Improving a nanobody against a DUF5988 family protein, one mutant at a time

The target is a DUF5988 family protein from an unclassified Streptomyces; the sequence shown may be only one domain of it.

Target sequence: MKPANVNTILRGGSMGSKPVDERLFHVKDPAEDVLKIFLGNRYEHYYPTVDVEELDGRALHIFDWSHNTYVAE

The binder is a nanobody, a single antibody domain that reaches its target mainly through three loops, CDR1, CDR2 and CDR3. Residues are numbered sequentially along each chain as shown, not by an antibody scheme.

Starting nanobody: QVQLVESGGGVVQTGDSLMLSCTVSGHTFGDFTVGWFRQTPRKQREFVAAIRWLDGSTIYGNSVKGRFTVSRDNAKNMVYLRMNSLKPEDTAVYFCAVNLAMGQDESDENVYNYWGQGTQVTVSS

In silico complex, binder last:
């Protein structure tokens, strides 16, 4: 099994309270892309920041929780 | 965490069909994508097919479109890859993988968070 090629880490929202290994993602353009995570009844939106966090010698772009959008019932 | 286990690999002849299975277990986020990739010694890992868990929508790599079908069974936590009209070029280790994020390029191996250990498929001429 190969490890994922991660370049981002999520901060805030529901993901911010999870262990580090569950908050690591890859985005194609860390300056422009947005990540959406589906959490049952909602999408949590994570936007790029200028902040960087170092993990195991790698610089990870920090993406902050911005807002949620909810699925209509 | 998510665990993935592939099965169903083996040796077959050109023109045969084979079905691979992937068991998805552990904590997922309610919706996610399962992708199939394959690896040969000469090439980077190649995208094969993907399926979105909740709505069942699919995408296929150009080299397998029309020959391979990806499907899932939500109740059994299974994803299947049916491979028809197999060619020697399909010989590879096949991996299933899970992408937990939405709105990303599902053909890009880098977006997948969890990977299985792979199952060998060998197609004899």
């Amino acid at each position: 099994m190969k490890p994922a090629n991660v370049n981002t880490i999520l901060r805030g929202g529901s993901m911010g309270s999870k262990p580090v290994d569950e908050r690591l993602f890859h985005v194609k353009d860390p300056a422009e892309d947005v990540l959406k995570i589906f959490l049952g009844n909602r999408y949590e939106h994570y936007y790029p920041t200028v902040d960087v966090e170092e993990l195991d010698g790698r610089a990870l772009h920090i993406f902050d929780w911005s807002h949620n959008t909810y699925v209509a019932e | 965490q998510v665990q993935l286990v592939e099965s169903g690999g083996g040796v077959v002849q050109t023109g045969d069909s084979l079905m691979l299975s992937c068991t998805v277990s552990g904590h997922t986020f309610g919706d996610f994508t399962v992708g199939w990739f394959r690896q040969t010694p000469r090439k980077q890992r190649e995208f094969v097919a993907a399926i979105r868990w909740l709505d069942g929508s699919t995408i296929y790599g150009n080299s397998v479109k029309g020959r391979f079908t990806v499907s899932r069974d939500n109740a059994k936590n299974m994803v299947y890859l049916r491979m028809n009209s197999l060619k020697p070029e399909d010989t590879a280790v096949y991996f299933c993988a899970v992408n937990l994020a939405m709105g990303q390029d599902e053909s890009d191996e880098n977006v997948y968070n969890y990977w299985g250990q792979g199952t060998q498929v060998t197609v004899s001429s």

The site centers on a target strand running from Leu35 to Leu39, with Tyr43 close by. Around it lie Met15 and Lys18 on one side and the loop residues Met1, Asn5, Phe25 and His26 on another. Much of this surface is greasy or aromatic, with lysines scattered through it. In the starting model, the binder's Phe29 (CDR1) packed on the target's Met15, Lys18, Ile37 and Leu39, while its Asp31 (CDR1) and Leu54 (CDR2) lay against Phe38. From CDR3, Ala101 covered Phe25, and Met102 paired backbone to backbone with Lys36. One awkward spot was the binder's framework Arg45, which sat near the target's Lys2, positive against positive.

Every structure and every binding effect described here was computed, not measured in a laboratory. Each mutant was built on the incumbent, the best design so far, and compared with it.

1. The first mutant carried Asp108→Gln in CDR3. Asp108 made only slight contact with the target's His26. The mutant's predicted affinity probably sank below the incumbent's, so Asp108 stayed. The model could not place the mutant complex reliably, so no new contacts could be read. The substitution removed a negative charge beside a histidine, which can carry a positive one; that may have mattered, though so light a contact explains little.

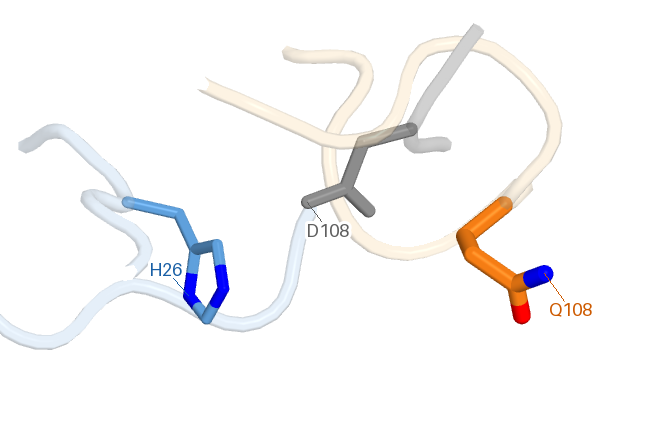
Asp108→Gln beside the target's His26, with the old side chain in gray, the new one in orange and the target residue in blue. Each close-up shows one of several predicted models, with close polar atoms joined by dashes; only those that persist from model to model count as bonds in the text.

2. This mutant combined two CDR3 substitutions, Asn110→Thr and Tyr112→Trp. Asn110 hydrogen-bonded to the target's Asn5 and packed on His26; Tyr112 just reached Ala4. Regarding the target, the double mutant was predicted to be a worse binder than the incumbent, and it was set aside. Its pose was again unreliable. Either the smaller threonine or the bulkier tryptophan could be responsible, and the pair cannot be separated.

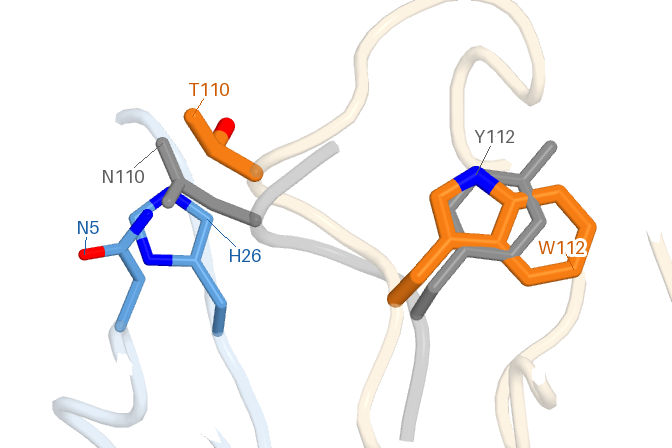
Asn110→Thr and Tyr112→Trp, shown with the target's Asn5 and His26.

3. Next came Asp31→Glu in CDR1 together with Asn110→Met in CDR3. Asp31 packed on the target's Phe38, and Asn110 held its contacts with Asn5 and His26. Our calculations indicated that the pair disfavored complex formation with the target, and the incumbent was kept. No trustworthy arrangement emerged for either new side chain. Glutamate keeps the charge but is longer, while methionine gives up a polar group; either change might have hurt.

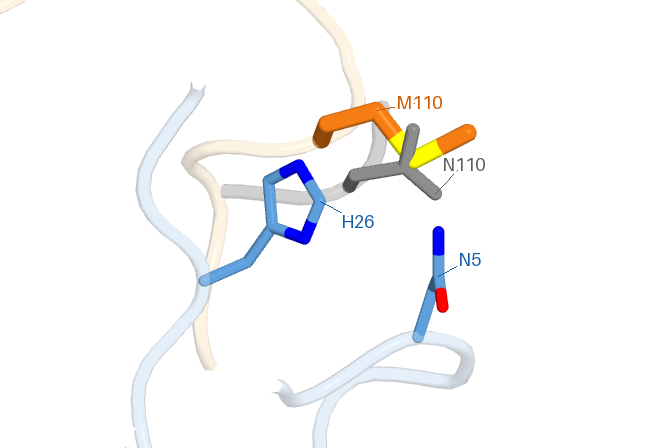
Asn110→Met, shown with the target's Asn5 and His26.

4. The substitution here was Leu54→Ile in CDR2, where leucine packed on the target's Phe38. With it present, the binder's modelled hold on the target stayed about the same, and the incumbent was retained. Isoleucine touched Phe38 only lightly, and the binder's Gln104 lost its packing on Leu35. Since the two side chains are equally greasy and equal in size, the exchange was probably too mild to shift binding much.

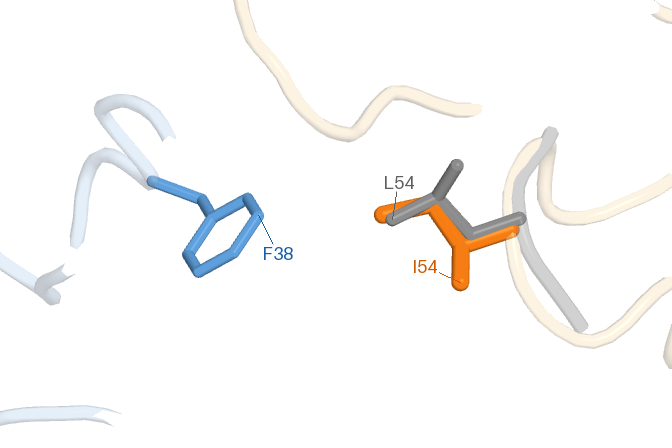
Leu54→Ile, shown with the target's Phe38.

5. Asn113→Met altered a CDR3 residue that made slight contact with the target's Leu24 and Phe25. If you made this substitution, predicted binding to the target stayed put, and asparagine remained. Methionine packed on Ala4 and Phe25, and the side chain of the binder's Gln104 gained a hydrogen bond to the backbone of His26. The contacts do not explain why these additions brought no predicted benefit.

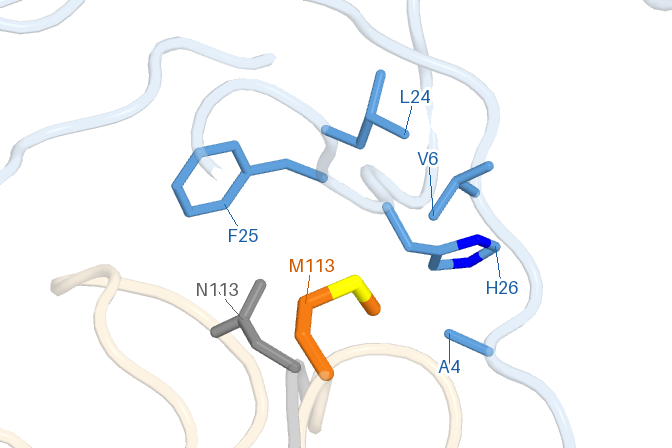
Asn113→Met, shown with the target's Ala4, Val6, Leu24, Phe25 and His26.

6. Two substitutions were made together, Gly30→Glu in CDR1 and Asn113→Tyr in CDR3. Gly30 lay lightly against the target's Phe38, and Asn113 lightly against Leu24 and Phe25. The double mutant's predicted affinity probably fell below the incumbent's, and neither change was kept. The model settled on no dependable pose. Glutamate brings both bulk and charge to a spot beside an aromatic ring, a plausible problem, but tyrosine's share is unknown.

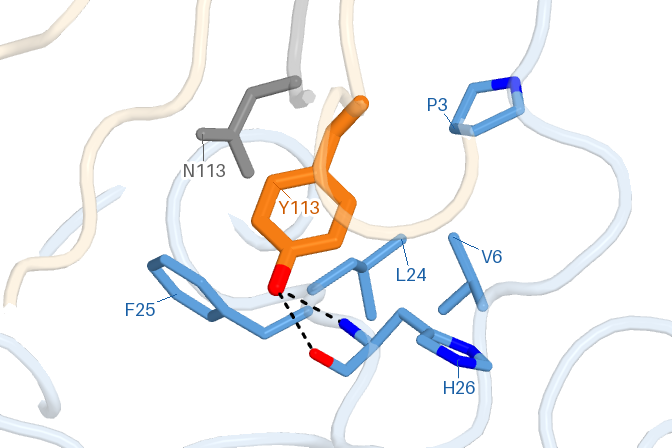
Asn113→Tyr, shown with the target's Pro3, Val6, Leu24, Phe25 and His26.

7. Gly30→Ser tried a much smaller side chain at the same CDR1 position, where glycine only brushed the target's Phe38. Regarding the target, this mutant was predicted to be a better binder than the incumbent, and it became the new incumbent. Ser30 packed on Phe38 and paired with it backbone to backbone, while its side chain hydrogen-bonded to the backbone of Gly40. The binder's Gln104 lost its packing on Leu35. The gain probably reflects a small polar group that fits and finds a partner.

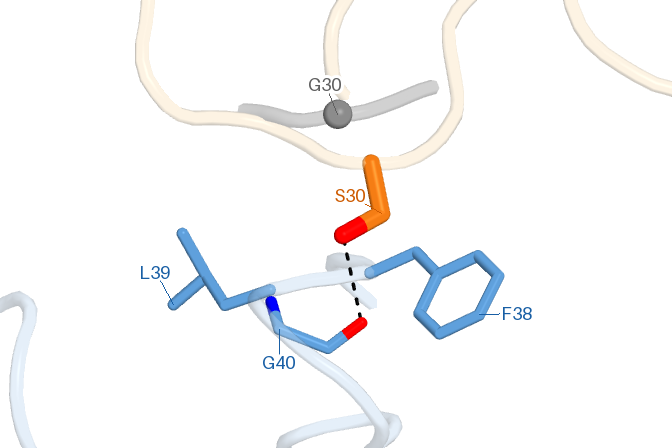
Gly30→Ser, shown with the target's Phe38, Leu39 and Gly40.

8. Gln104→Thr shortened a CDR3 side chain that lightly touched the target's His26, Val27 and Leu35. Our calculations indicated that the substitution was neutral toward complex formation with the target, so glutamine stayed. Threonine kept no steady contact with the target. The original contacts were so slight that there was probably little to lose.

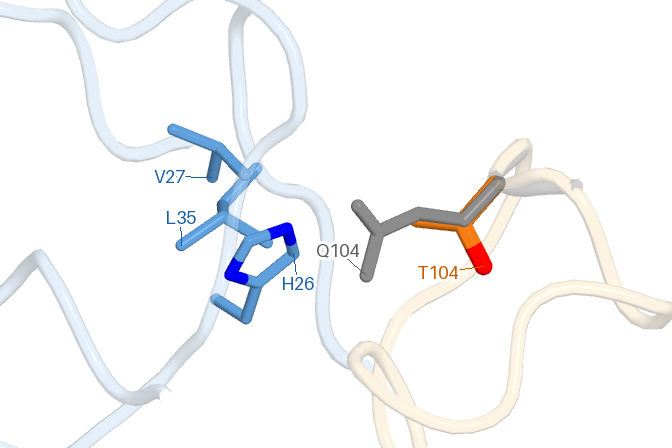
Gln104→Thr, shown with the target's His26, Val27 and Leu35.

9. Asn110→Asp returned to the CDR3 residue that, in the incumbent, packed on the target's Asn5 and His26. With aspartate present, the binder's hold on the target was expected to stay about level, and asparagine was retained. Asp110 kept both packing contacts and added a hydrogen bond to Asn5. The two side chains are nearly the same size, which fits the similar packing; why the extra bond brought no predicted gain is not clear.

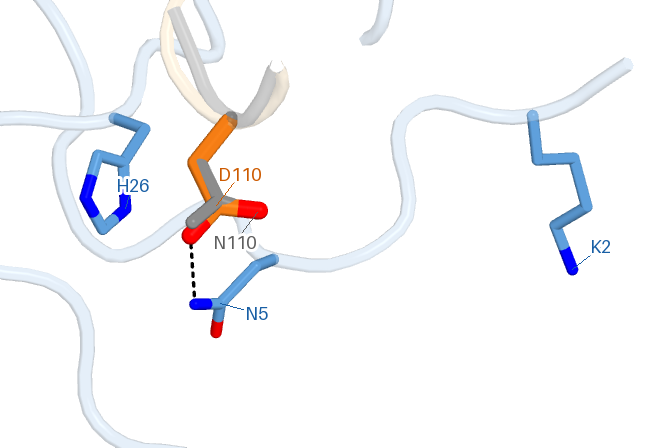
Asn110→Asp, shown with the target's Lys2, Asn5 and His26.

10. This mutant paired Phe29→Tyr in CDR1 with Leu100→Val in CDR3. Phe29 packed on the target's Met15, Ile37 and Leu39, and Leu100 packed on Phe25. If you made both substitutions, predicted binding to the target went up, and both were carried forward. Tyr29 still covered Ile37 and Leu39 but no longer Met15, and Val100 stayed on Phe25. Tyrosine keeps the aromatic ring and adds a polar group, yet the contacts do not show where the gain came from, or which change supplied it.

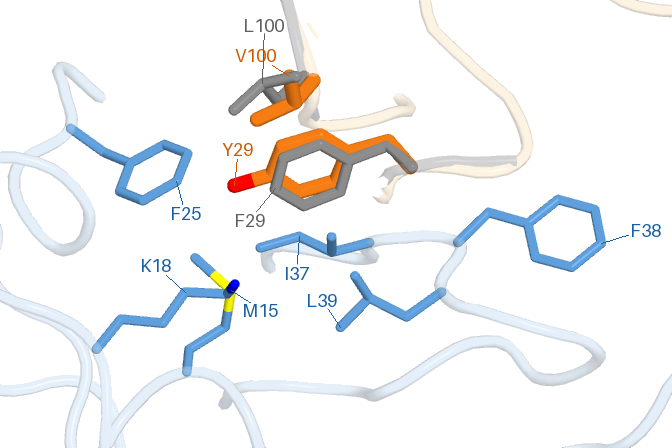
Phe29→Tyr and Leu100→Val, shown with the target's Met15, Lys18, Phe25, Ile37, Phe38 and Leu39.

11. Val100→Trp placed a large aromatic side chain where the incumbent's valine packed on the target's Phe25. The mutant's predicted affinity probably sank below the incumbent's, and valine remained. Trp100 also packed on Phe25, and the binder's Gln104 regained packing on Leu35, so no contact was visibly lost. Tryptophan may simply be too bulky for this position.

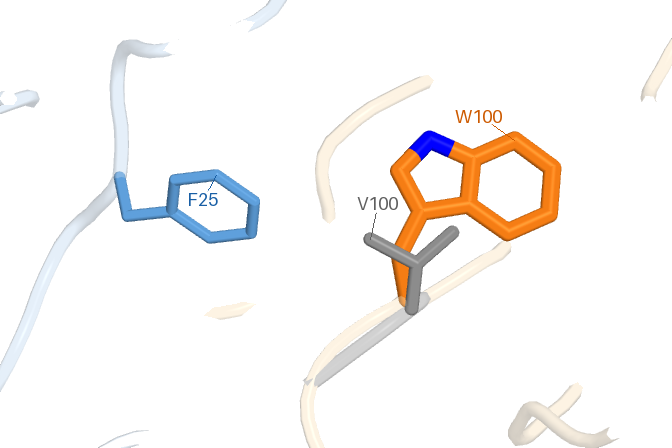
Val100→Trp, shown with the target's Phe25.

12. Tyr29→Leu in CDR1 was joined by Asn110→Arg in CDR3. Tyr29 packed on the target's Ile37 and Leu39, and Asn110 on Asn5 and His26. Regarding the target, the double mutant was predicted to be a far worse binder than the incumbent, and it was dropped. Leu29 made only slight contact with Ile37, Phe38 and Leu39, whereas Arg110 kept its predecessor's packing. Loss of the aromatic ring is a likely cause, but arginine's added positive charge cannot be ruled out.

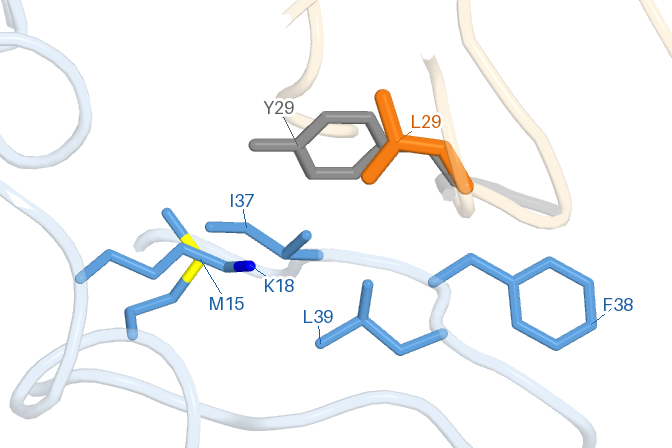
Tyr29→Leu, shown with the target's Met15, Lys18, Ile37, Phe38 and Leu39.

13. Val100→Leu restored the starting residue at that position, and Tyr114→Phe accompanied it, also in CDR3. Val100 packed on the target's Phe25, while Tyr114 barely met Glu22. Our calculations indicated that the pair favored complex formation with the target, and this mutant became the incumbent. Leu100 held on to Phe25, and Phe114 packed on Asp21 and Glu22. In CDR1, Thr28 gained a hydrogen bond to Lys18, and Tyr29 gained packing on Lys18 and a hydrogen bond to Glu22. These wider contacts plausibly account for the gain, though it cannot be divided between the two substitutions.

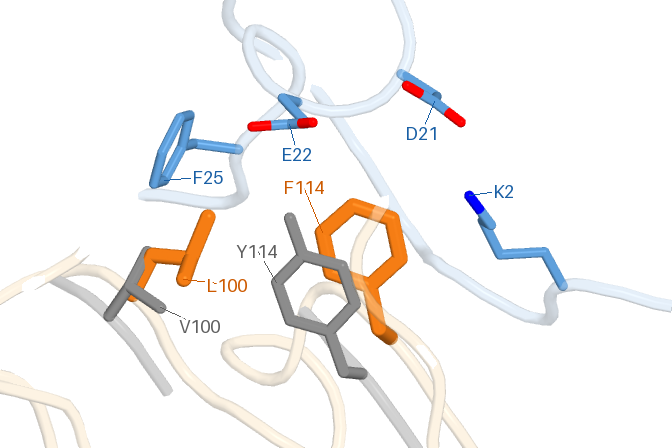
Val100→Leu and Tyr114→Phe, shown with the target's Lys2, Asp21, Glu22 and Phe25.

14. Thr28→Ser in CDR1 was combined with Asn110→Leu in CDR3. Thr28 hydrogen-bonded to the target's Lys18, and Asn110 packed on Asn5 and His26. With both present, the binder's modelled hold on the target remained about the same, and the incumbent stood. Ser28 kept the bond to Lys18, and Leu110 kept both packing contacts. Serine retains threonine's hydroxyl group, which probably explains why that contact survived.

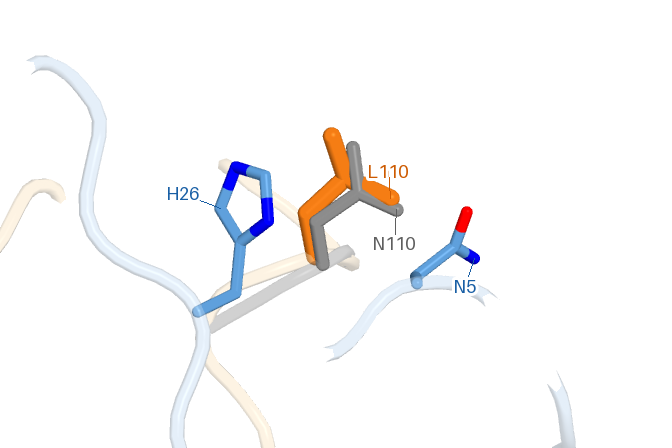
Asn110→Leu, shown with the target's Asn5 and His26.

15. Thr28→Gln tested a longer polar side chain against the same target residue, Lys18, to which threonine hydrogen-bonded. If you made this substitution, predicted binding to the target stayed put, and threonine was kept. Gln28 also hydrogen-bonded to Lys18. A polar group able to make that bond seems to be enough here.

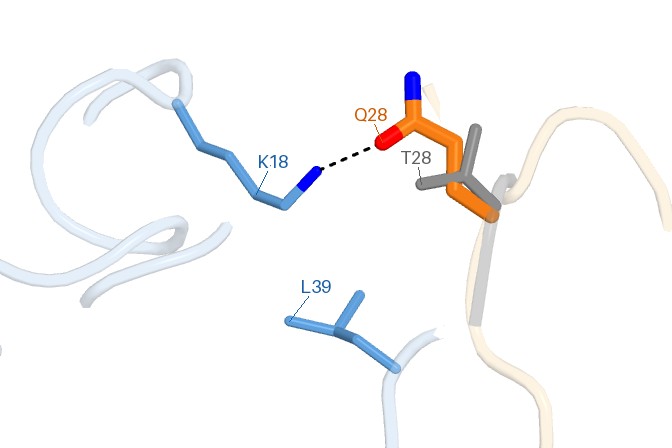
Thr28→Gln, shown with the target's Lys18 and Leu39.

16. Arg52→Ile changed a CDR2 residue that had no steady contact with the target. The mutant's predicted affinity probably rose above the incumbent's, and the substitution was carried forward. Ile52 made no steady contact either, and two others disappeared: Tyr29 no longer packed on Lys18, nor Met102 on Lys36. The contacts therefore do not explain the gain. Removing a positive charge near a lysine-bearing surface may have helped, but that is conjecture.

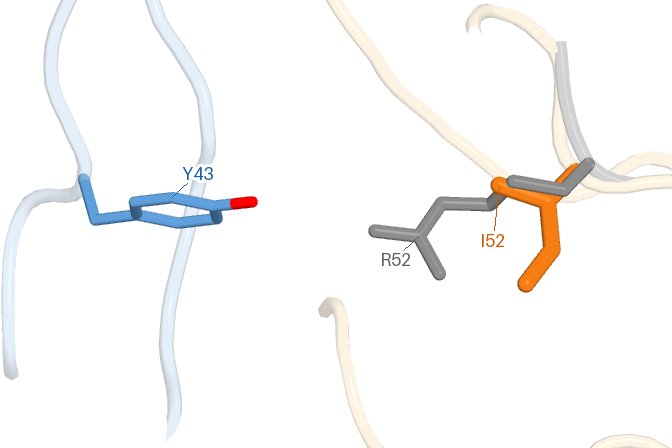
Arg52→Ile, shown with the target's Tyr43.

17. Two CDR1 substitutions were combined, Thr28→Ser and Asp31→Glu. Thr28 hydrogen-bonded to the target's Lys18, and Asp31 packed on Phe38. Regarding the target, this mutant was predicted to be a far worse binder than the incumbent, and it was rejected. Yet both new residues kept those contacts, and Met102 packed on Lys36 again, so the contacts do not account for the drop. Ser28 had held level alongside Asn110→Leu, so suspicion falls on the longer glutamate, without proof.

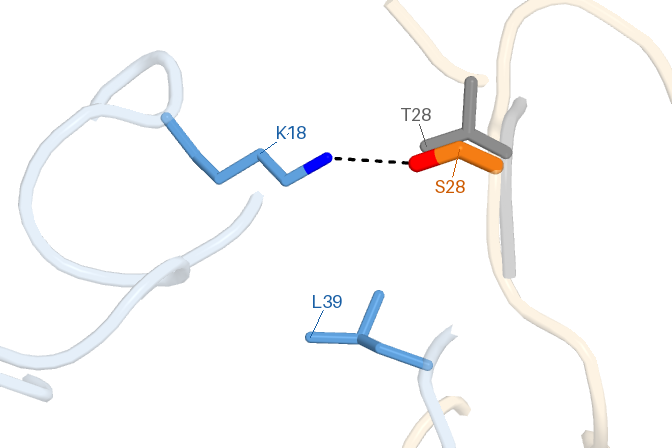
Thr28→Ser, shown with the target's Lys18 and Leu39.

18. Asn110→Leu was now made alone, with Asn110 packing on the target's His26. Our calculations indicated that it was neutral toward complex formation with the target, and asparagine stayed. Leu110 packed on Asn5 as well as His26, and the binder's Val2 gained packing on Glu22. A greasy side chain seems to serve about as well as a polar one at this position, perhaps because packing matters more than the polar group.

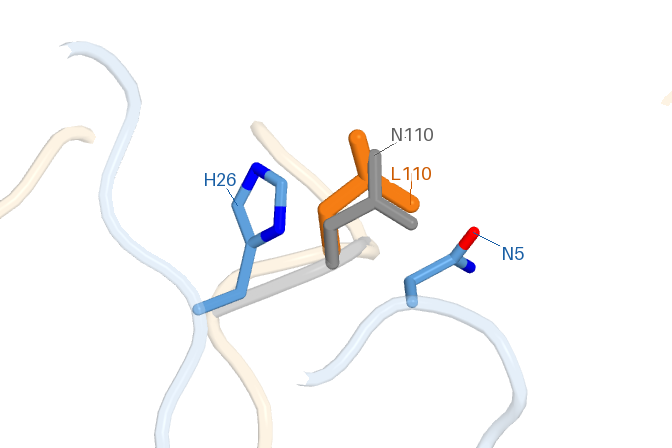
Asn110→Leu, made alone, shown with the target's Asn5 and His26.

19. Gln104→Ile replaced the CDR3 glutamine that lightly touched the target's His26 and Leu35. With isoleucine present, the binder's predicted hold on the target stayed about level, and the incumbent was unchanged. Ile104 made no steady contact. As with threonine here, losing such slight contacts probably cost little.

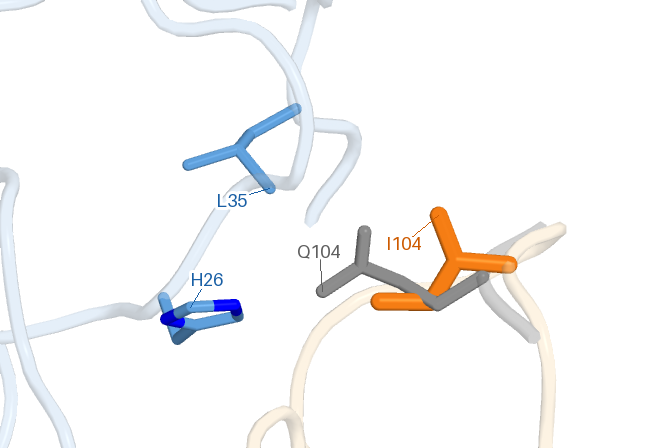
Gln104→Ile, shown with the target's His26 and Leu35.

The overall best was therefore the mutant that introduced Arg52→Ile. It differs from the starting nanobody by Phe29→Tyr, Gly30→Ser, Arg52→Ile and Tyr114→Phe, with Leu100 back to its original identity. It was predicted to bind far better than the start, with a confidently modelled interface.

Final nanobody: QVQLVESGGGVVQTGDSLMLSCTVSGHTYSDFTVGWFRQTPRKQREFVAAIIWLDGSTIYGNSVKGRFTVSRDNAKNMVYLRMNSLKPEDTAVYFCAVNLAMGQDESDENVYNFWGQGTQVTVSS

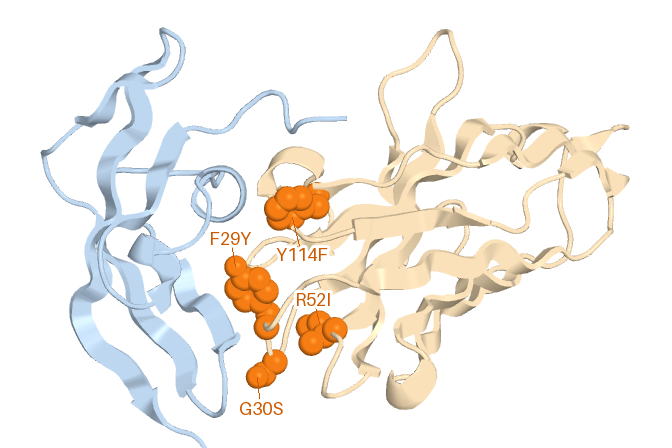
The whole final complex, with the target in pale blue, the binder in pale orange and the side chains that differ from the start as orange spheres.

What does this target want from a binder? The predictions favor a CDR1 that lies closely along the Ile37 to Leu39 strand. Position 29 should be aromatic: tyrosine appeared in the improved designs, and leucine in a pair that fell sharply. Position 30 suits a small polar residue, and serine's benefit was seen on its own. Position 28 needs a polar side chain that can bond to Lys18, with threonine, serine and glutamine all plausible. At position 31 aspartate is the safer choice, since glutamate appeared in two losing pairs.

In CDR2, a greasy residue at 54 suits Phe38, and leucine and isoleucine were predicted to be equivalent. Isoleucine is favored over arginine at 52, for reasons the contacts do not reveal.

In CDR3, position 100 calls for a medium-sized greasy side chain against Phe25, and tryptophan should be avoided. Phenylalanine at 114 is favored beside Asp21 and Glu22, although its gain came jointly with the return of Leu100. Ala101 and Met102 also carry the interface but were never varied, so their best side chains remain open. Asp108 is best left alone. Positions 104 and 110 tolerate several substitutions with little predicted change, and methionine was tolerated at 113, so these are weaker places to look for gains. Above all, extra contacts were no guarantee of stronger predicted binding: fit and charge deserve as much attention as contact.